Sequence variants of a minibinder against an NlpC/P60 domain-containing protein

The target was an NlpC/P60 domain-containing protein from unclassified Alphaproteobacteria. Its site comprised a strand available for backbone pairing and the neighbouring loops, strands and short helices. The binder had 92 residues. All structures and effects of sequence changes were inferred from computational predictions, and none was measured.

Target sequence: MALDPRLNAYREDLADARLRGRVTARRFVEGRPARVIAGRIPVRRAPAAEAPLDTYYHYGEPVLVFETAGGWAWCQSLEDGYVGYIDESQAYAEPDMKSPPADFLPRHSAVVVAERGIVTRGSEYARLDTGEFVPFGCLSEEPPRSPDLVAAAERYLGCPYLWGGTNFFGLDCSGLVQNAFRDLGIIVLRDTDMQRDTLGEIVAVGSAAELRRGDLLYPAGHVLIYAGNGEVIHASDGTMSVRRQALAEFMAGRGFEMASFVVRRHPAAALNPGGTAPSSRRGRARGDAR

Starting binder sequence: MIFEAGQYIRPEVLVRILERRGVEVLDDLDEILDPDSDLGELRIRLPEGVVVIPAAKTFRGDVRLNLDPDFIEISEENKAVLFKIVHDELNA

In silico complex, binder last:
């Protein structure tokens, strides 16, 4: 009964104190809360710049830091639980957030608004807990912002593929799924096998005709989102982009049958609740327009 | 209270990236903002036409471009070209 070290912070020499009695380690420590201050930061499997990159943490992401050594922090995300190594200068227990954001700030970066409704020169601003002022129209407080999972995924069509990628300028297959669910206000696990094993409910599907819009198809090492009408959306390492594609074409190109997929269905993927219409930055303001 | 930010980039960074790839930028950096406003736009020419990228000035005077597709009227082909260019330059 080995715990997944990608989601549980333990090594032979050191482990998260919360895992006492569940893993073997020489020492146990309590993690120190911190927040990421880089726009995005590589999360690596080992404390070295050339170590494999597994994912990215984003600006404002809350993390636990278990060890700092040699310029590296060994951390776990408090958002999706992902464990890895980041540059230690980019995670602070009481961060000085008055530094300007990085040159690039990915979508879904978490910011804490300390004050809003500040109007100057005709524009509304929010003051962040860092002291920085940003235009309020560039913030969103009302997840979900998409009517369903497929609509959320469609926002990423044409985005480049990047292994470990988690934003519009690079996504991998499970990163697309994670971002699409985040647009619905739902946090899901990062890696494909984690999602395949846990996300939603398994559905027995004998033919494509039994698929529903929003179903997740997990063949070995990949995931696709069923978009309805025989089509899927996925971050394709074949075309190096997020694309829409006929499911039959994908299957034929790989020699797959429906039995090649684990099919997952999440109840929120096909929901169409009132007030989930996209595009209103003011929450329900679009619903009030006549 | 916690908010989610859109996808931002500094104008000088984006313009440098685009010009290195031969993309025509239709506005000068010092003229991005509308007169007497903290809002503006940067226009660029892509294969399927001009794309208008929203700009906003922060309280501290920095200008940011919003590259979130929810805030840009952009075709799928133009989005793919733009995001590929930015991807390649950021990950080079």
């Amino acid at each position: 009964m080995a715990l997944d070290p990608r989601l549980n912070a333990y090594r032979e020499d050191l482990a998260d104190a919360r895992l006492r009695g569940r893993v073997t380690a020489r020492r146990f420590v309590e993690g120190r809360p911190a927040r990421v201050i880089a726009g995005r930061i590589p999360v690596r499997r080992a404390p070295a710049a050339e170590a494999p990159l597994d994912t990215y943490y984003h600006y404002g992401e809350p993390v636990l830091v278990f060890e700092t050594a040699g310029g590296w922090a060994w951390c776990q995300s408090l958002e999706d639980g992902y464990v890895g190594y980041i540059d230690e200068s980019q995670a602070y227990a009481e961060p000085d957030m008055k530094s300007p954001p990085a040159d690039f700030l990915p979508r879904h970066s978490a910011v804490v608004v300390a004050e809003r409704g500040i109007v100057t020169r005709g524009s509304e601003y929010a003051r962040l807990d860092t002291g920085e002022f940003v235009p309020f129209g560039c913030l969103s407080e009302e997840p979900p912002r998409s009517p369903d999972l497929v609509a959320a995924a469609e926002r990423y069509l044409g985005c480049p593929y990047l292994w470990g990628g988690t934003n519009f300028f690079g996504l991998d297959c499970s990163g697309l799924v994670q971002n699409a669910f985040r647009d619905l206000g739902i946090i899901v696990l990062r890696d494909t096998d984690m999602q395949r094993d846990t996300l939603g409910e398994i559905v027995a599907v004998g033919s494509a005709a039994e698929l529903r819009r929003g179903d997740l198809l997990y063949p070995a090492g990949h995931v696709l989102i069923y978009a309805g009408n025989g089509e899927v959306i996925h971050a394709s390492d074949g075309t190096m982009s997020v694309r829409r594609q006929a499911l039959a074409e994908f299957m034929a190109g790989r020699g797959f049958e429906m039995a090649s997929f684990v099919v997952r269905r999440h109840p929120a993927a096909a929901l169409n609740p009132g007030g989930t219409a996209p595009s209103s930055r003011r929450g329900r303001a679009r619903g009030d327009a006549r | 209270m916690i908010f989610e930010a859109g996808q931002y980039i500094r104008p000088e960074v984006l313009v440098r990236i685009l010009e290195r790839r031969g993309v025509e930028v239709l506005d000068d950096l010092d003229e991005i903002l509308d007169p007497d406003s903290d809002l503006g736009e940067l226009r660029i020419r892509l294969p399927e036409g001009v794309v208008v990228i929203p700009a906003a000035k922060t309280f501290r005077g920095d200008v940011r471009l919003n590259l979130d597709p929810d805030f840009i009227e952009i075709s799928e082909e133009n989005k793919a070209v733009l995001f590929k260019i930015v991807h390649d330059e950021l990950n080079a």

In the starting model, the binder's first strand paired with the target backbone at H108, S109, V111 and V113. The following binder loop ran along target D103 to P106, while the third helix lay against target P160, F168 and F169. Each variant was made from, and compared with, the best design so far, termed the template.

1. As a variant of the template, H87Y was predicted to be a weaker binder. H87, in the binder's third helix, had rested against target P160, L162 and F169 and hydrogen-bonded to the F169 backbone. The longer tyrosine may have been unable to reproduce that geometry, although the variant could not be placed reliably on the target.

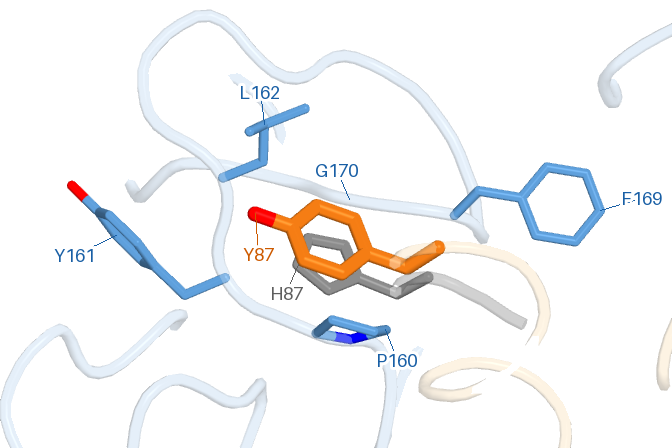
H87Y near target P160, L162 and F169, with the old side chain in gray, the new one in orange and target residues in blue. Here and below, any dashes link polar atoms that lie close in one sampled model; the text goes by what most predictions agree on, which may be fewer bonds.

2. For G6Y, predicted target binding was enhanced. The glycine, just after the first strand, had offered only a backbone hydrogen bond to target C138. Tyrosine kept it and added packing against target R107, C138, R145 and R281, plausibly outweighing the lost contact between binder Y8 and target C138. This variant became the template.

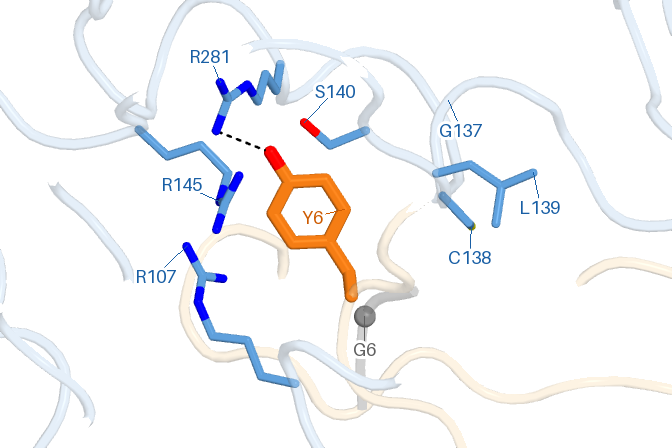
G6Y with target R107, C138, R145 and R281.

3. According to the structural model, D70Q greatly decreased binding. The loop aspartate had formed salt bridges with target R107 and R155, whereas glutamine made only a hydrogen bond to R155. A neutral amide was apparently a poor substitute for a negative charge beside these arginines.

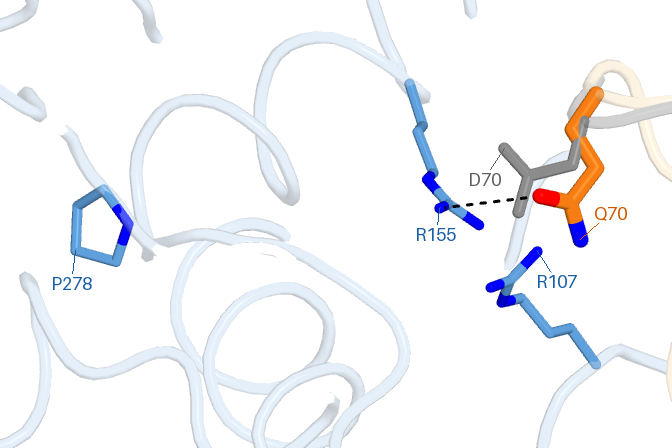
D70Q with target R107 and R155.

4. Given A56L, the model expected diminished binding. Both side chains at this third-strand position touched target P135, so leucine gained no new partner. Elsewhere, binder D38 lost its contacts with target Y125, and binder L90 its backbone hydrogen bond to target R40. The added bulk may have shifted the binder's seating.

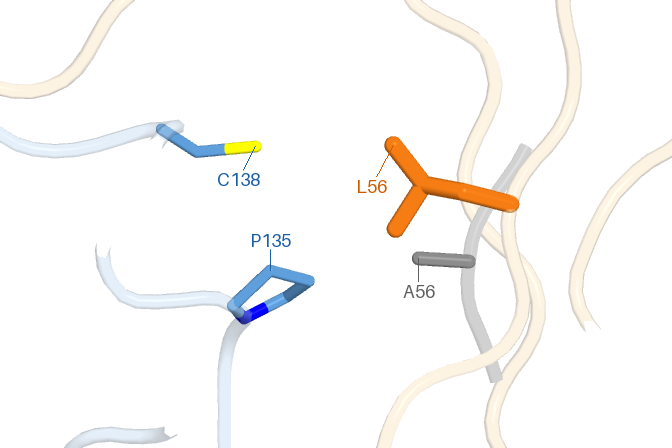
A56L with target P135 and C138.

5. The computed verdict on E73M was sharply reduced binding. The loop glutamate had formed a salt bridge with target R282, while methionine found no lasting partner. Other losses included the backbone bond between binder M1 and target V113, suggesting that removing the charge had effects beyond this loop.

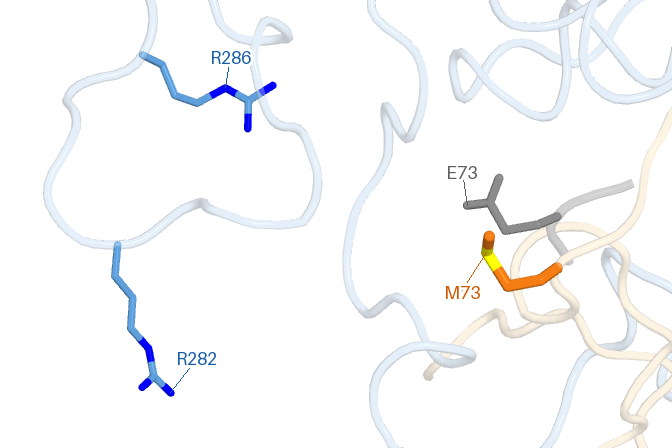
E73M with target R282 and R286.

6. Relative to the template, F83K was modelled as a much weaker binder. F83 had projected from the third helix onto target C159, P160, F168 and F169. No dependable arrangement emerged for the variant, but a charged lysine would presumably be costly to bury on this nonpolar patch and could not replace the ring's broad surface.

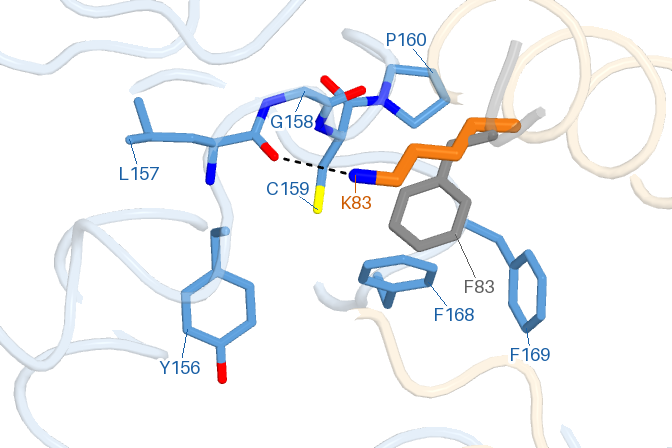
F83K with target C159, P160, F168 and F169.

7. For Q7R, predicted target binding was greatly diminished. Q7, in the loop after the first strand, had nestled among target F104, P106, R107, F168 and F169. Arginine may have crowded this space or been repelled by target R107; the modelled complex was too uncertain to distinguish these explanations.

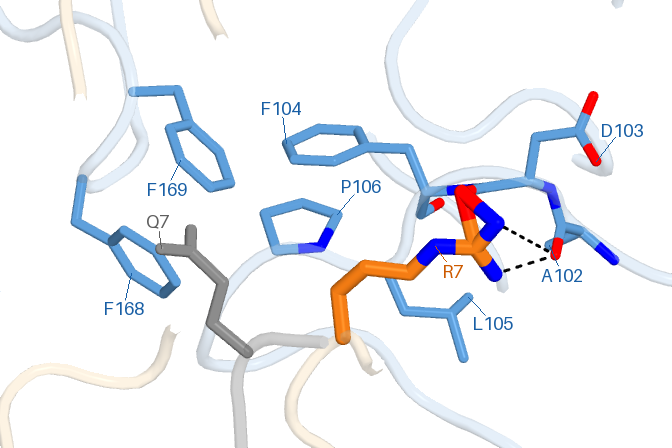
Q7R with target F104, P106, F168 and F169.

8. According to the model, F71Y/A80L/V86F strongly decreased binding. In the template, loop residue F71 touched target R281, while A80 and V86 of the third helix met target G158 and F169, respectively. Each change enlarged a side chain already in contact, making crowding plausible. However, the variant's placement was unreliable, and no single change could be held responsible.

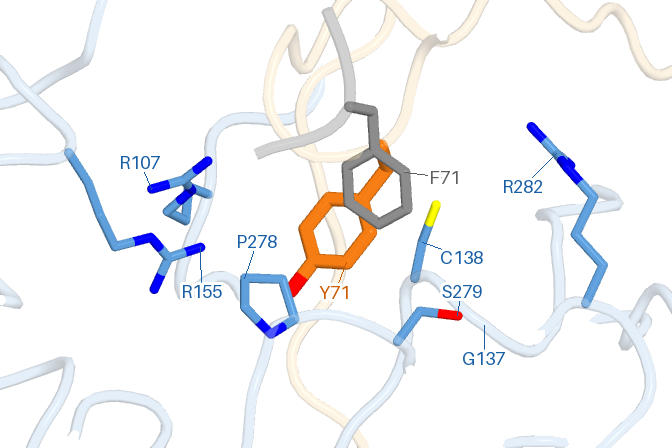
F71Y with target R107, C138 and R155.

9. Given R64M/H87Y/N91L, the model expected much poorer binding. Position 64, in the fourth strand, had no stable target contact before or after. In the third helix, Y87 retained target L162 but lost P160 and F169, including the backbone hydrogen bond. Binder L91 packed against target R40 and F169, while binder L90 lost F169. The losses at position 87 were consistent with variant 1, although the other changes may have contributed.

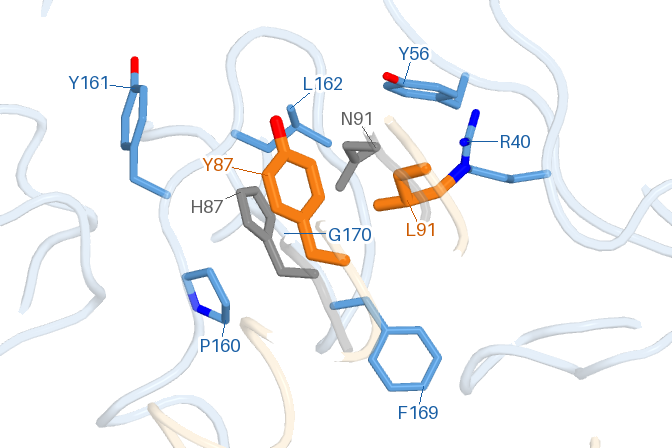
H87Y and N91L with target R40, P160, L162 and F169.

10. The predicted verdict on Q7F/P69Y/D70K was greatly reduced binding. Among these loop residues, Q7 and P69 had both touched target F168, and D70 had paired with target R107 and R155. Charge reversal beside the arginines was a likely liability, given variant 3. The changes were not separated, however, and the model settled on no trustworthy complex.

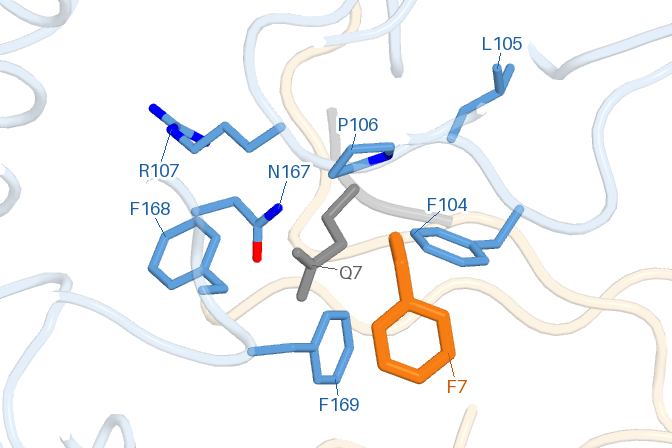
Q7F with target F104, P106, R107, F168 and F169.

11. As a variant of the template, E4K was predicted to be a stronger binder. Lysine at this first-strand position preserved the packing against target H108 and the backbone bond to S140. It gave up a hydrogen bond to target H108 and a salt bridge with R145 but reached P143, while binder T58 gained contact with target P135. This exchange did not clearly explain the improvement. E4K joined G6Y in the template.

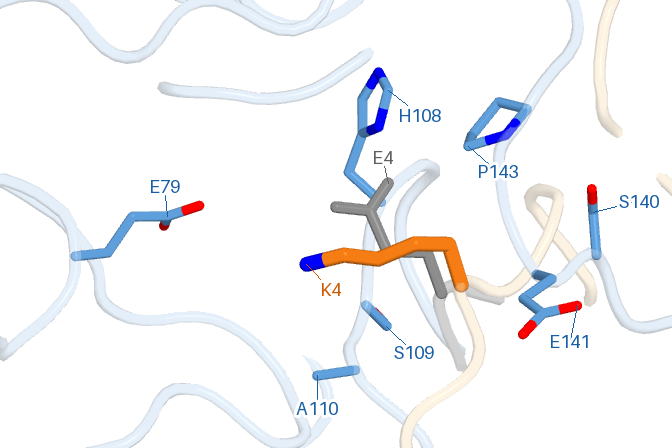
E4K with target H108, S140 and P143.

12. For N66M, modelled target binding was enhanced. The fourth-strand asparagine had made no persistent contact, whereas the longer, nonpolar methionine reached target C138. This hydrophobic contact may have outweighed the loss of the salt bridge between binder R10 and target D103. The change was carried forward.

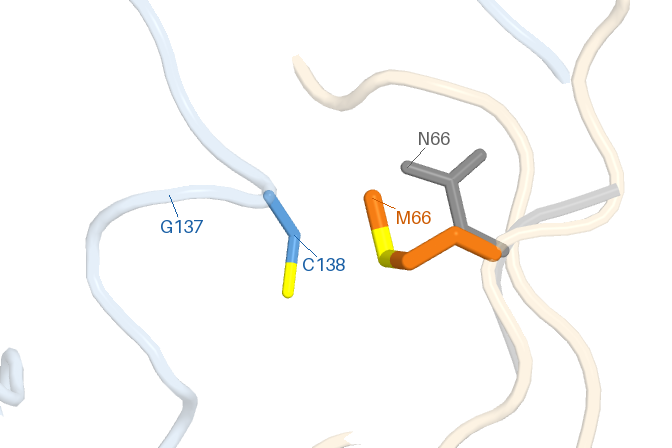
N66M with target G137 and C138.

13. According to the structural model, F3M left binding essentially unaffected. Methionine kept the first strand's backbone bond to target V111 and, like phenylalanine, lay against target V113, F136, L139, S140 and E141. A flexible nonpolar chain thus seemed to serve about as well as a ring. The template retained F3.

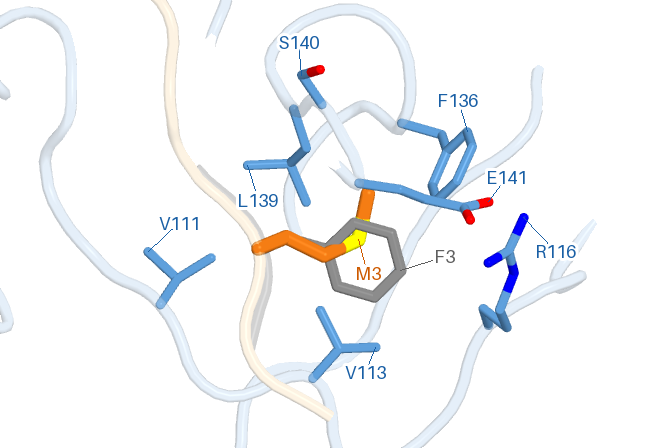
F3M with target V111, V113, F136 and L139.

14. Given I2T/F3Y/Y8D, the model expected roughly unaltered binding. In the first strand, I2 had only grazed the target; T2 rested on target A110, and Y3 added a hydrogen bond to target R116. In the following loop, D8 kept the backbone bond to target L105 but lost the tyrosine's contact with C138. The individual effects may have been small or may have cancelled, and none of the changes was adopted.

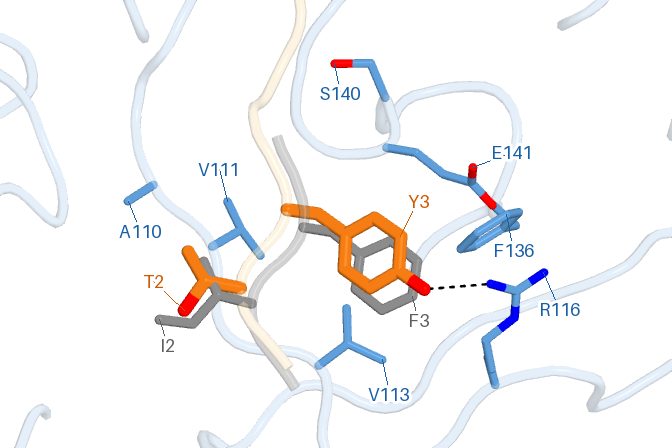
F3Y and I2T with target A110, V113, R116 and F136.

15. The computed verdict on F3Y alone was essentially unchanged binding. Tyrosine preserved the phenylalanine's contacts and again hydrogen-bonded to target R116. That bond brought no evident benefit, perhaps because it merely replaced bonds to water. The template stayed as it was.

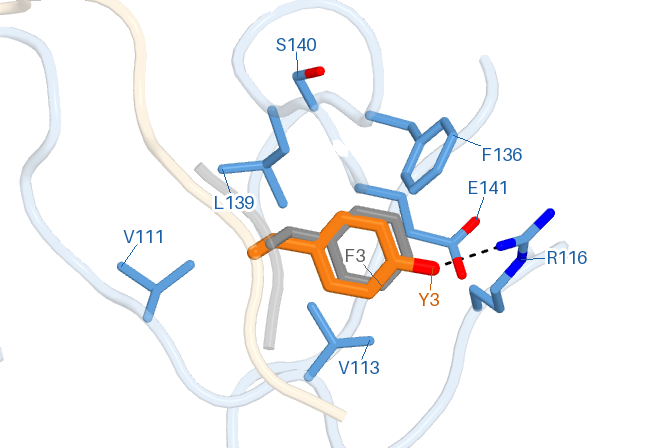
F3Y with target V113, R116, F136 and L139.

16. Relative to the template, M1W/Y8Q/I9L was predicted to be a stronger binder. At the start of the first strand, tryptophan kept the backbone bond to target V113 and exchanged methionine's contact with target E141 for packing across V113, A114, E115 and R116. In the loop, Q8 held target L105 but lost C138, and L9 touched target F104 as isoleucine had. Binder R10 regained its salt bridge with target D103, while binder D38 lost its bridge with target R121. The broad indole surface was a plausible contributor, but its effect was not isolated. All three changes were kept.

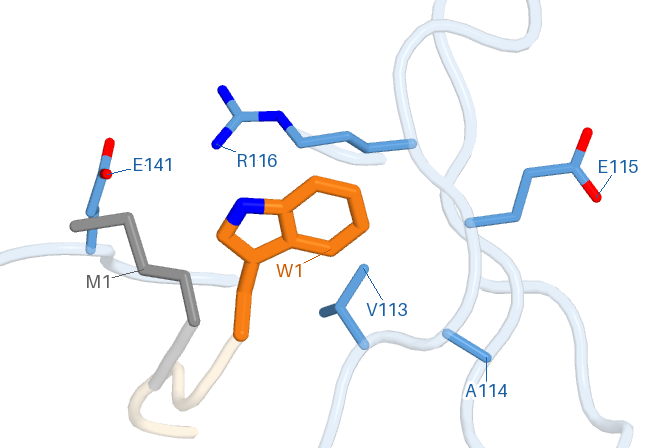
M1W with target V113, A114, E115, R116 and E141.

The best design overall was variant 16, carrying M1W/E4K/G6Y/Y8Q/I9L/N66M. Its predicted binding was far better than that of the starting design, and its interface was modelled with confidence.

Final binder sequence: WIFKAYQQLRPEVLVRILERRGVEVLDDLDEILDPDSDLGELRIRLPEGVVVIPAAKTFRGDVRLMLDPDFIEISEENKAVLFKIVHDELNA

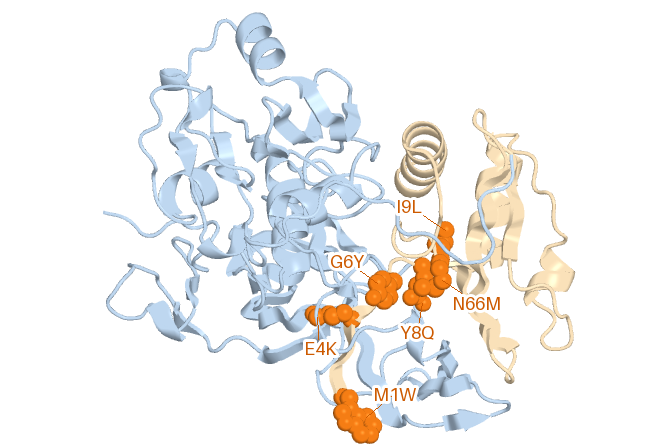
The final complex, with the target in pale blue, the binder in pale orange and side chains that differ from the start as orange spheres.

Taken together, the predictions favored a first strand paired with the target backbone, supported by side chains that added packing nearby. Tyrosine at binder position 6 and methionine at 66, both beside target C138, each helped, as did lysine at 4. Tryptophan at 1 was favored in combination with glutamine at 8 and leucine at 9. Position 3 accepted phenylalanine, methionine or tyrosine, and position 8 kept its backbone bond to target L105 with every side chain tried.

Around target F168 and F169, the predictions favored retaining binder Q7, the aromatic F83 and the hydrogen-bonding H87. They also favored acidic residues at binder positions 70, facing target R107 and R155, and 73, although the latter made no contact in the final model. The changes to avoid were neutralizing those acids, placing a positive charge at binder position 7 or 83, and introducing a bulkier residue at 56 or 87.